Researcher: The target is a Rickettsia protein of the penicillin-binding protein family, possibly just one domain, and the binder is a nanobody.

Target sequence: MINWYHQKPKITHPLKNSIYSIKNSDNIILNAIGDNKTNNIFWFVNNELIAVAKPNEAVKWKAKIGEFVIRAINDSGQSDSVKIYIKY

Starting nanobody: QVQLVETGGGLVQAGGSLRLSCAASGRTSSITVMAWFRQAPGTEREFVALIIRYGFANYADSVKGRFVISRDNDKNMAYLQMNSLKSEDTAIYYCGALEYGSYRQVQVAEEYDYWGQGTQVTVSS

Computed backbone of the complex, before any changes:
């Protein structure tokens, strides 16, 4: 028997462990691919819900200096996350 | 269409509590986020709290630890329990709802599809 997992979100941007300079970035673009049957991606930055969007729909998050976990969660509770760094 | 009606506002002493209710009616199955915003005179609507269908909630820093949002999906209700009230909490409180759809910034008032008429909360010293 083949056990098909639902296609969980995959964050395509930002790339994990990316480093940004606050001087060069006002916003970080967030994007994820996912299951076409899934209608929402809930976007979290350090456990704060900032946006809801569809898969493959870019979201803007205002950059701040620090370390951040970007998490995408779909309607089925499946998730992906990446850590990024924003410095001066 | 979705209609939202707030109740539970009033006058309360500093340090006291109030519970606001937001009743949703109409096409409520399309609602993905319910939220409370507030507006004091001369200011813009400011985010207070939000809750998604699965019960996950976020709060503005100014109310964390004092306010609790909850949701009863069967009754199409959202509640805001406000404890340890301060004079700076005085405002009109609005219930907002986001419908399922395209990209929305969930803490931005202009992104919300539906609003109630608001309920006044006045905190006296």
């Amino acid at each position: 028997m083949i056990n098909w997992y639902h296609q969980k979100p995959k964050i395509t941007h930002p790339l994990k462990n990316s480093i940004y300079s606050i001087k060069n970035s006002d916003n970080i673009i967030l994007n994820a691919i996912g299951d076409n049957k899934t209608n929402n991606i809930f976007w979290f930055v350090n456990n704060e819900l900032i946006a809801v969007a569809k898969p493959n729909e870019a979201v803007k998050w205002k950059a701040k200096i620090g370390e951040f976990v970007i998490r995408a969660i779909n309607d089925s509770g499946q998730s992906d996350s990446v850590k990024i760094y924003i410095k001066y | 269409q979705v209609q939202l009606v707030e109740t539970g506002g009033g006058l309360v002493q500093a340090g006291g509590s109030l519970r606001l209710s937001c009743a949703a009616s109409g096409r409520t199955s399309s609602i993905t986020v319910m939220a409370w915003f507030r507006q004091a005179p001369g200011t813009e609507r400011e985010f207070v709290a939000l809750i998604i269908r699965y019960g996950f909630a976020n709060y503005a820093d100014s109310v964390k630890g004092r306010f609790v949002i909850s949701r009863d999906n069967d009754k199409n209700m959202a509640y805001l329990q406000m404890n340890s009230l301060k004079s700076e909490d005085t405002a009109i409180y609005y219930c907002g709802a986001l419908e399922y759809g395209s990209y929305r910034q969930v803490q931005v008032a202009e992104e919300y599809d539906y609003w109630g008429q608001g309920t006044q909360v006045t905190v006296s010293s």

How does it sit?

Modeller: Every structure and outcome here is a computational prediction about the interface, not a measurement. Numbering runs sequentially along each chain, without an antibody scheme.

The nanobody's CDR3 loop lies along a target strand, with Arg104 and Val106 forming backbone hydrogen bonds to target Val52 and Ile50. From CDR2, Ile52 and Phe56 rest against target Phe42 and Phe44, while Leu50 and Asn58 meet target Leu49. This design is our first baseline.

Researcher: The first candidate combines p.Gly101Asp and p.Val106Ile. Gly101 grazes target Asn40 and Lys54, and Val106 lies against the target strand from Leu49 to Val52. What happens?

Modeller: Computed binding goes down sharply, and no reliable bound arrangement emerges. Isoleucine may crowd the strand, or the loop may need glycine's flexibility.

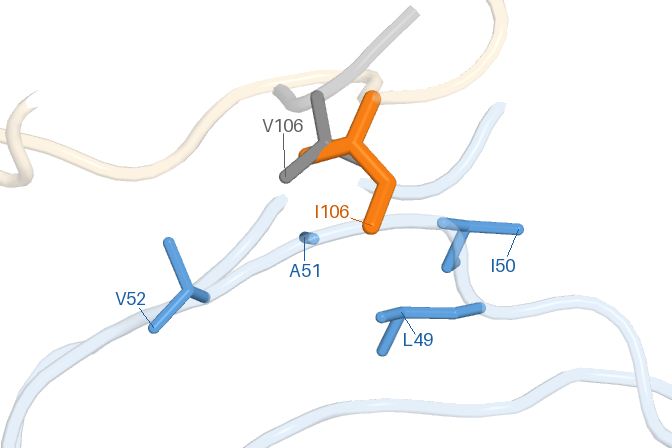
The p.Val106Ile swap beside target Leu49 to Val52, with the old side chain gray, the new one orange and target residues blue. Only one of the repeated predictions is pictured each time, with dashes for its possible hydrogen bonds; the description keeps to bonds found in a majority of the models.

Researcher: What about p.Ile52Val with p.Ser102Gln? Binder Ile52 contacts target Phe42, and Ser102 brushes target Val52, Lys54 and Glu57.

Modeller: Predicted affinity falls. Valine still reaches Phe42, glutamine skims Val52 and Glu57, and binder Asn58 gains a hydrogen bond to the target's Asn47 backbone. The smaller valine may cover the ring less well, though either swap could be responsible.

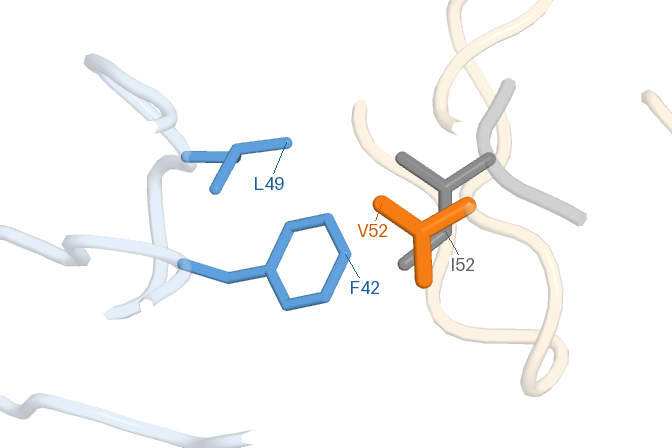
The p.Ile52Val swap near target Phe42 and Leu49.

Researcher: And p.Tyr100Glu alone? The tyrosine leans on target Asn40.

Modeller: Computed binding is about unchanged, so the baseline stays. Glutamate only grazes target Asn39 and Asn40, and the Asn58 bond to target Asn47 appears again. The ring seems dispensable at this polar patch.

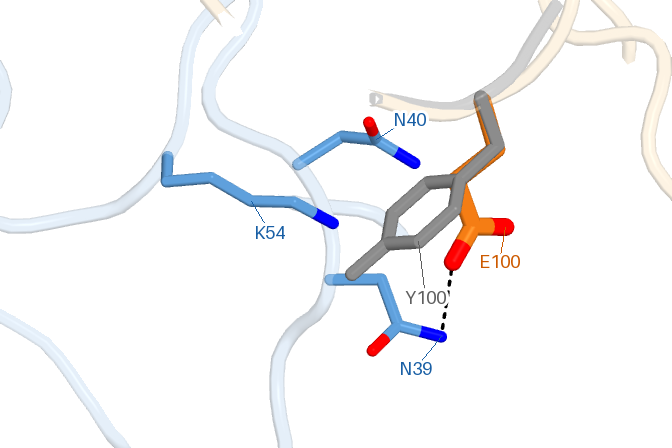
The p.Tyr100Glu swap near target Asn39, Asn40 and Lys54.

Researcher: Next come p.Asn58Lys and p.Tyr100Arg. Besides Tyr100's contact, this involves Asn58, which touches target Glu48 and Leu49 and bonds to the Leu49 backbone.

Modeller: The modelled interface deteriorates badly, leaving the nanobody's placement uncertain. Lysine may be a poor substitute for the amide at that backbone, and arginine could be repelled by target Lys54.

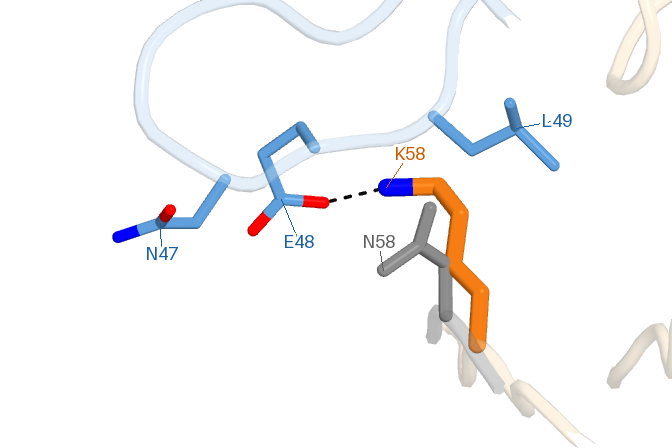
The p.Asn58Lys swap near target Asn47, Glu48 and Leu49.

Researcher: How do p.Ser102Tyr and p.Val106Leu fare? The serine makes only glancing contacts, while the valine sits against the target strand.

Modeller: The pair is computed to be strongly unfavorable, with no dependable docking. Both add bulk, so crowding is plausible at either site.

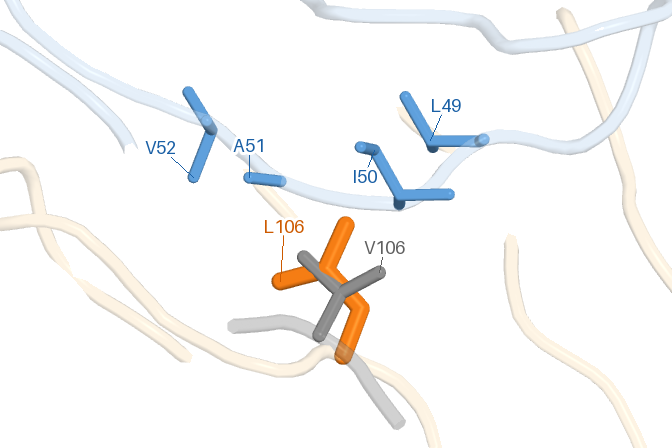
The p.Val106Leu swap beside target Leu49 to Val52.

Researcher: Consider p.Tyr100Phe with p.Tyr103Leu. Tyr100 meets target Asn40. Tyr103 covers target Ala51, Glu57 and Val59, bonds to Glu57 through its own backbone, and bonds to the Lys60 backbone.

Modeller: Computed binding goes down. Phenylalanine contacts target Asn39 and Asn40, and Asn58 picks up the Asn47 bond. Leucine touches target Ala53 and Val59 but loses tyrosine's hydrogen bonds, which I suspect is the main cost.

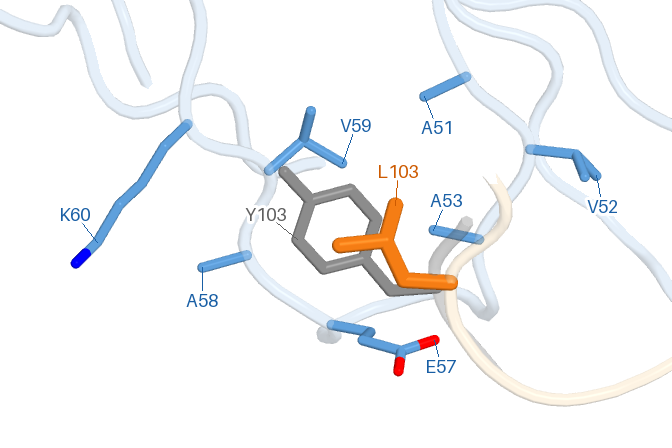
The p.Tyr103Leu swap beside target Ala51 to Ala53 and Glu57 to Lys60.

Researcher: What does p.Leu50Arg do by itself? Binder Leu50 rests on target Leu49.

Modeller: Predicted affinity falls steeply, and the complex has no trustworthy geometry. A long, charged side chain probably suits this leucine-to-leucine contact poorly, even with the acidic target Glu48 nearby.

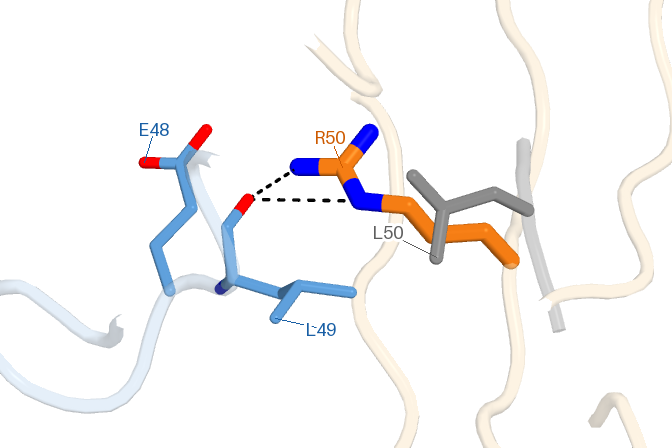
The p.Leu50Arg swap near target Glu48 and Leu49.

Researcher: Now p.Ile52Val returns, with p.Arg104Ile. Binder Ile52 meets target Phe42, and Arg104 lies against target Val52, bonded backbone to backbone.

Modeller: The modelled interface deteriorates severely, with no clear binding mode. The earlier candidate with this valine stayed docked, so suspicion falls on position 104, where a branched side chain might disturb the backbone pairing.

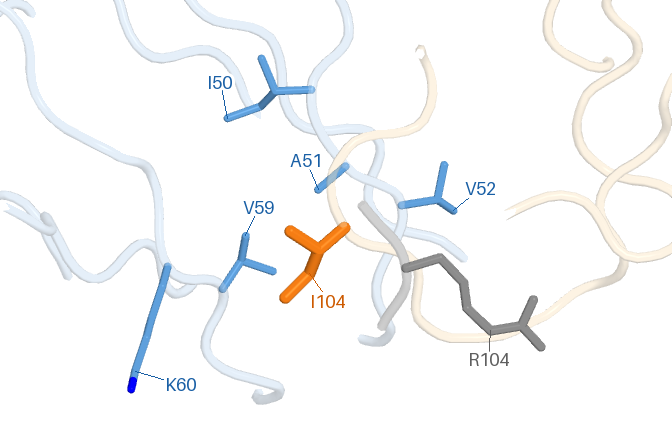
The p.Arg104Ile swap near target Ile50 to Val52, Val59 and Lys60.

Researcher: And p.Tyr100Asn with p.Val106Asp? These replace the ring on target Asn40 and the valine on the target's Leu49 to Val52 stretch.

Modeller: Computed binding goes down a long way, and the nanobody finds no convincing position. Since position 100 tolerates glutamate, the likelier cause is aspartate's charge against a hydrophobic strand.

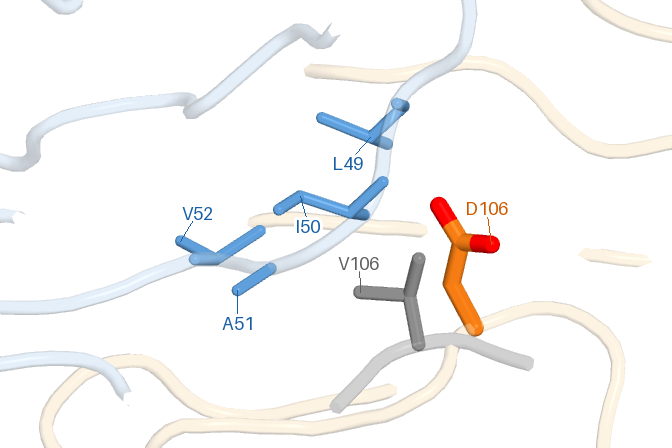
The p.Val106Asp swap beside target Leu49 to Val52.

Researcher: Take p.Tyr54Asn with p.Tyr100Thr. Binder Tyr54 bonds to the target's Asp75 backbone, and Tyr100 leans on target Asn40.

Modeller: Predicted affinity rises, and both swaps enter the baseline. Asn54 has no lasting target contact, and Thr100 just brushes target Asn40 and Lys54. Asn58 gains the Asn47 bond, but it also does so in less successful candidates. The contacts don't explain this gain.

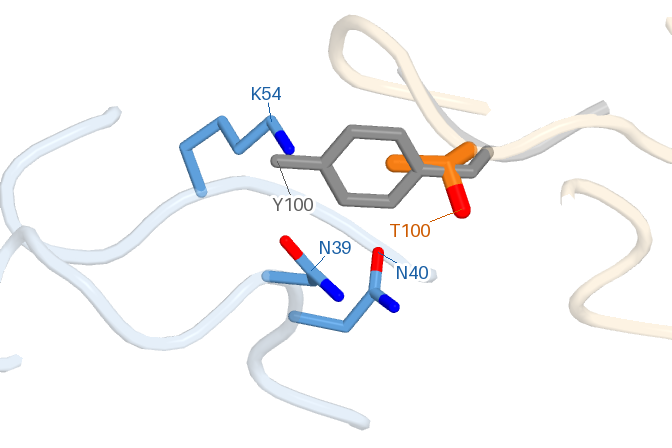
The p.Tyr100Thr swap near target Asn39, Asn40 and Lys54.

Researcher: From there, what about p.Gly101Arg and p.Arg104Asn? Gly101 now grazes only target Lys54, and Arg104 still pairs with target Val52.

Modeller: They are computed to be highly unfavorable, and the bound position becomes doubtful. Arginine at 101 would bring positive charge near Lys54, while asparagine at 104 might weaken the strand pairing.

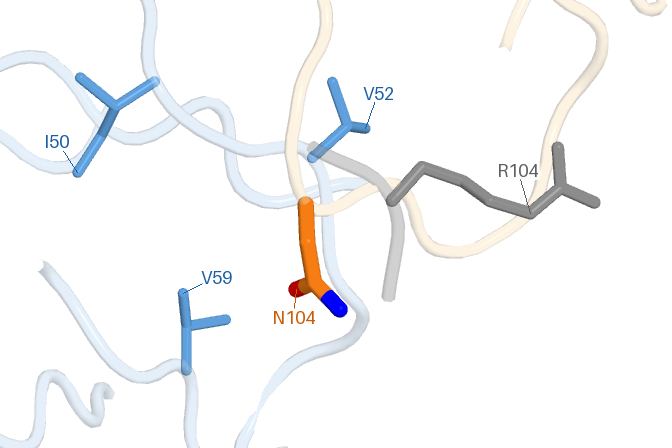
The p.Arg104Asn swap near target Ile50, Val52 and Val59.

Researcher: Next are p.Leu50Phe and p.Asn58Ser. Both old residues touch target Leu49, and Asn58 also meets Glu48 and bonds to the target backbone at Asn47 and Leu49.

Modeller: Predicted affinity falls drastically, without a credible complex. Phenylalanine may be too bulky beside Leu49, or serine too short to reach the backbone.

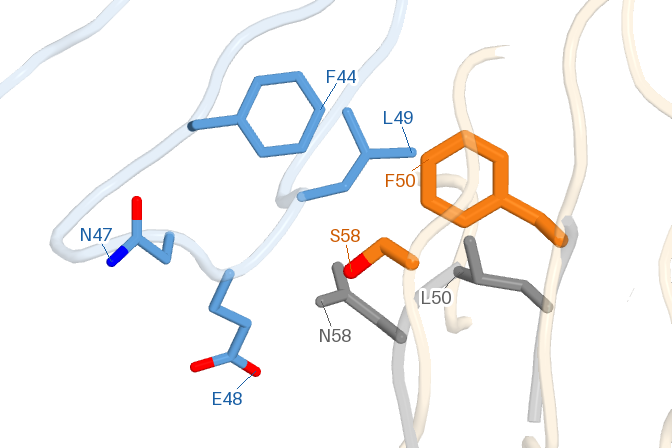
The p.Asn58Ser and p.Leu50Phe swaps near target Phe44 and Asn47 to Leu49.

Researcher: How about p.Asn58Leu with p.Tyr103Phe? Asn58 has those backbone bonds, and Tyr103 spans target Ala51, Glu57 and Val59 while bonding to the Lys60 backbone.

Modeller: The modelled interface deteriorates. Leucine still touches target Glu48 and Leu49, and phenylalanine keeps Ala51, Val59 and its backbone bond to Glu57. But the bonds to the target backbone vanish along with the amide and hydroxyl, which probably accounts for the drop.

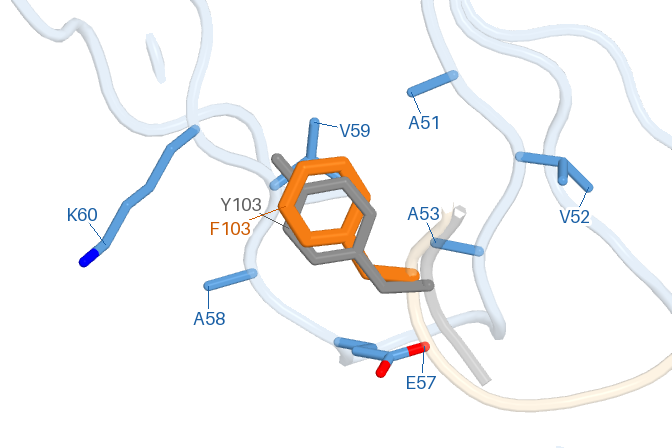
The p.Tyr103Phe swap beside target Ala51 to Ala53 and Glu57 to Lys60.

Researcher: What of p.Thr32Tyr and p.Leu98Trp? Thr32, in CDR1, skims target Asn40 and Phe42, and Leu98 skims target Val52.

Modeller: Computed binding goes down heavily, and no settled arrangement is predicted. Light contact need not mean spare room, and either large ring could clash.

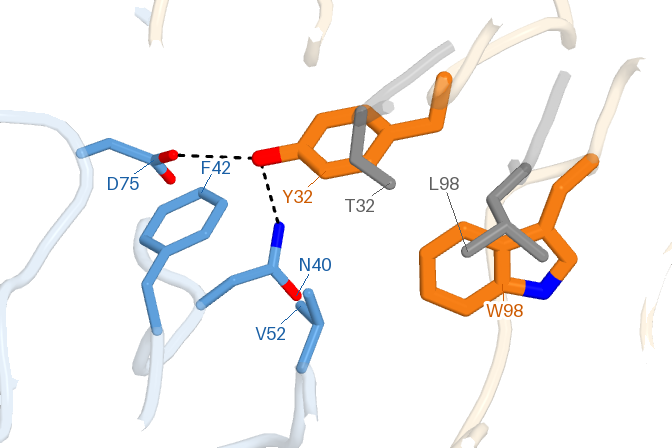
The p.Thr32Tyr and p.Leu98Trp swaps near target Asn40, Phe42, Val52 and Asp75.

Researcher: And p.Asn58Gln alone? The asparagine contacts target Glu48 and Leu49 and bonds to the Asn47 and Leu49 backbone.

Modeller: The modelled interface improves, making this the baseline. Glutamine keeps the Glu48 and Leu49 contacts and the Leu49 bond, but not the Asn47 bond. Binder Val106 also loses contact with target Val52, and Gln107 its bond to the target's Leu49 backbone. The longer amide may sit more comfortably, though the contacts alone don't show why.

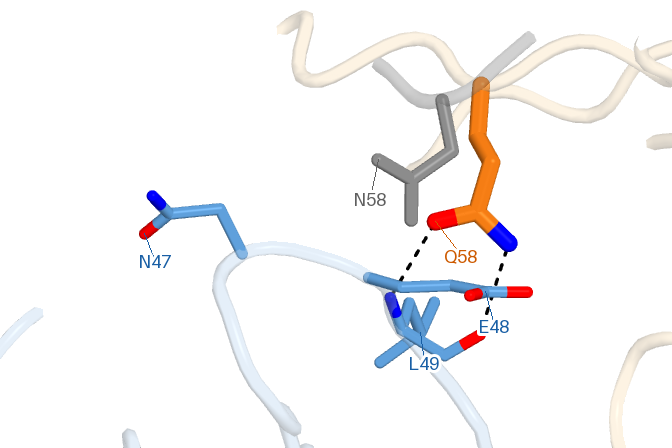
The p.Asn58Gln swap near target Asn47, Glu48 and Leu49.

Researcher: Then p.Gln58Asn with p.Gln107Phe? Gln58 bonds to the target's Leu49 backbone, and Gln107 to target Glu48.

Modeller: Predicted affinity falls. Asparagine retains the Leu49 bond, while phenylalanine trades the Glu48 bond for contact with target Ile50. Undoing the previous gain probably contributes, so the ring's own effect is unclear.

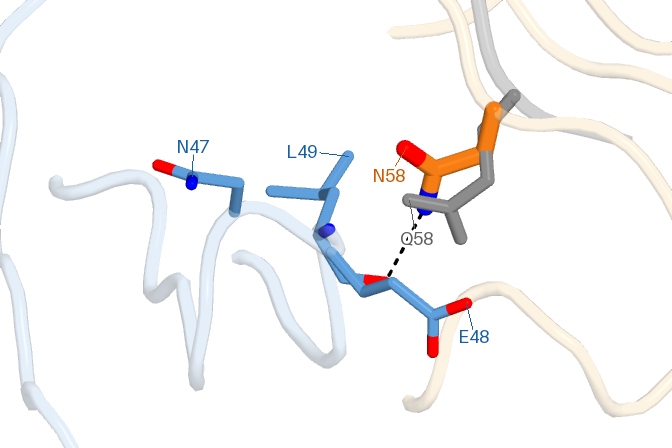
The p.Gln58Asn swap near target Asn47, Glu48 and Leu49.

Researcher: What happens with p.Tyr103Met and p.Gln105Tyr? Tyr103 covers target Ala51, Glu57 and Val59 and bonds to the Lys60 backbone, while Gln105 brushes target Ile50 and Ala51.

Modeller: Computed binding goes up, and both join the baseline. Met103 lies against target Ala53, Glu57 and Val59, keeping the backbone bond to Glu57. Tyr105 takes over the Ala51 contact and the Lys60 bond. The pair seems to share out the old tyrosine's work while adding hydrophobic coverage.

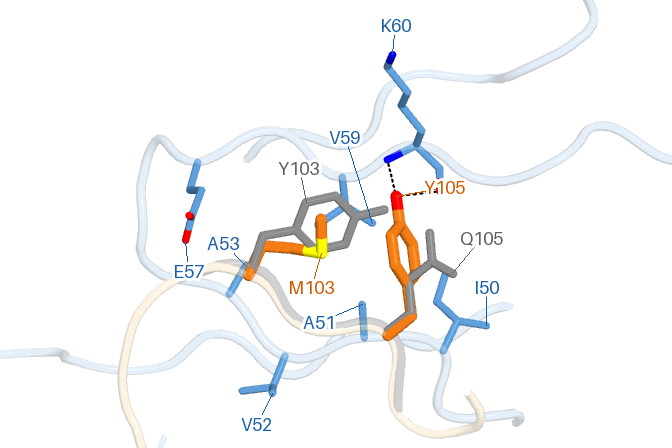
The p.Tyr103Met and p.Gln105Tyr swaps near target Ile50 to Ala53, Glu57, Val59 and Lys60.

Researcher: And p.Tyr105Leu? That tyrosine rests on target Ala51 and bonds to the Lys60 backbone.

Modeller: The swap is computed to be unfavorable. Leucine merely grazes target Ile50 and Ala51 and cannot make the Lys60 bond, suggesting that tyrosine's reach and hydroxyl matter here.

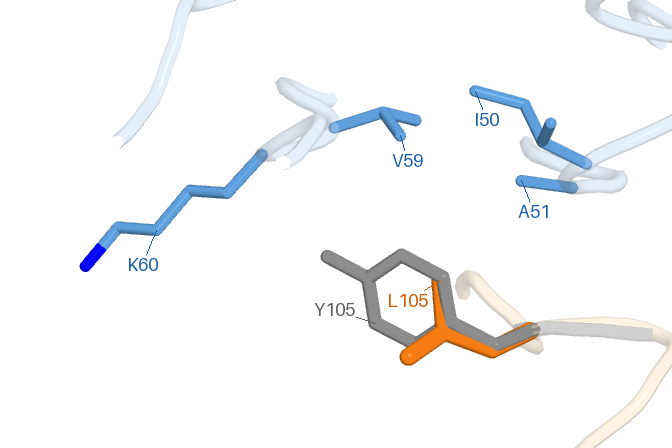
The p.Tyr105Leu swap near target Ile50, Ala51, Val59 and Lys60.

Researcher: Which design comes out best overall?

Modeller: The one carrying p.Tyr54Asn, p.Asn58Gln, p.Tyr100Thr, p.Tyr103Met and p.Gln105Tyr. Its predicted affinity is far above the start's, and its interface is modelled with confidence. In it, Thr100 bonds to target Asn40 and Thr32 rests on target Phe42.

Final nanobody: QVQLVETGGGLVQAGGSLRLSCAASGRTSSITVMAWFRQAPGTEREFVALIIRNGFAQYADSVKGRFVISRDNDKNMAYLQMNSLKSEDTAIYYCGALETGSMRYVQVAEEYDYWGQGTQVTVSS

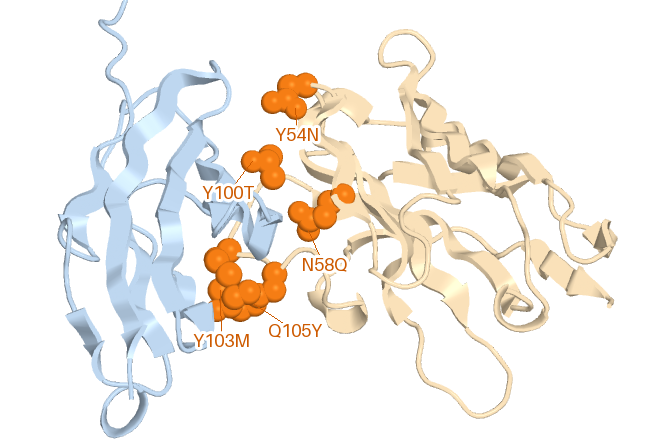
The final complex, with the target pale blue, the binder pale orange and side chains that differ from the start as orange spheres.

Researcher: So what does this target want from a binder?

Modeller: The predictions favor a CDR3 paired with the target backbone at Ile50 and Val52, through binder Val106 and Arg104. Every candidate changing either fares far worse, though always with a second swap present.

They also favor hydrophobic cover, with binder Ile52 and Phe56 on target Phe42 and Phe44, and Met103 on target Ala53 and Val59. Polar groups complete the interface: a tyrosine reaching the target's Lys60 backbone, here from position 105, glutamine at 58 for the Leu49 backbone, and Gln107 for Glu48. Binder positions 54 and 100 can do without rings.

Avoid arginine at binder position 50 and leucine at 105. On the less certain evidence of paired swaps, also avoid charge at 58, 101 or 106, and extra bulk at 32, 50, 98, 102 or 106.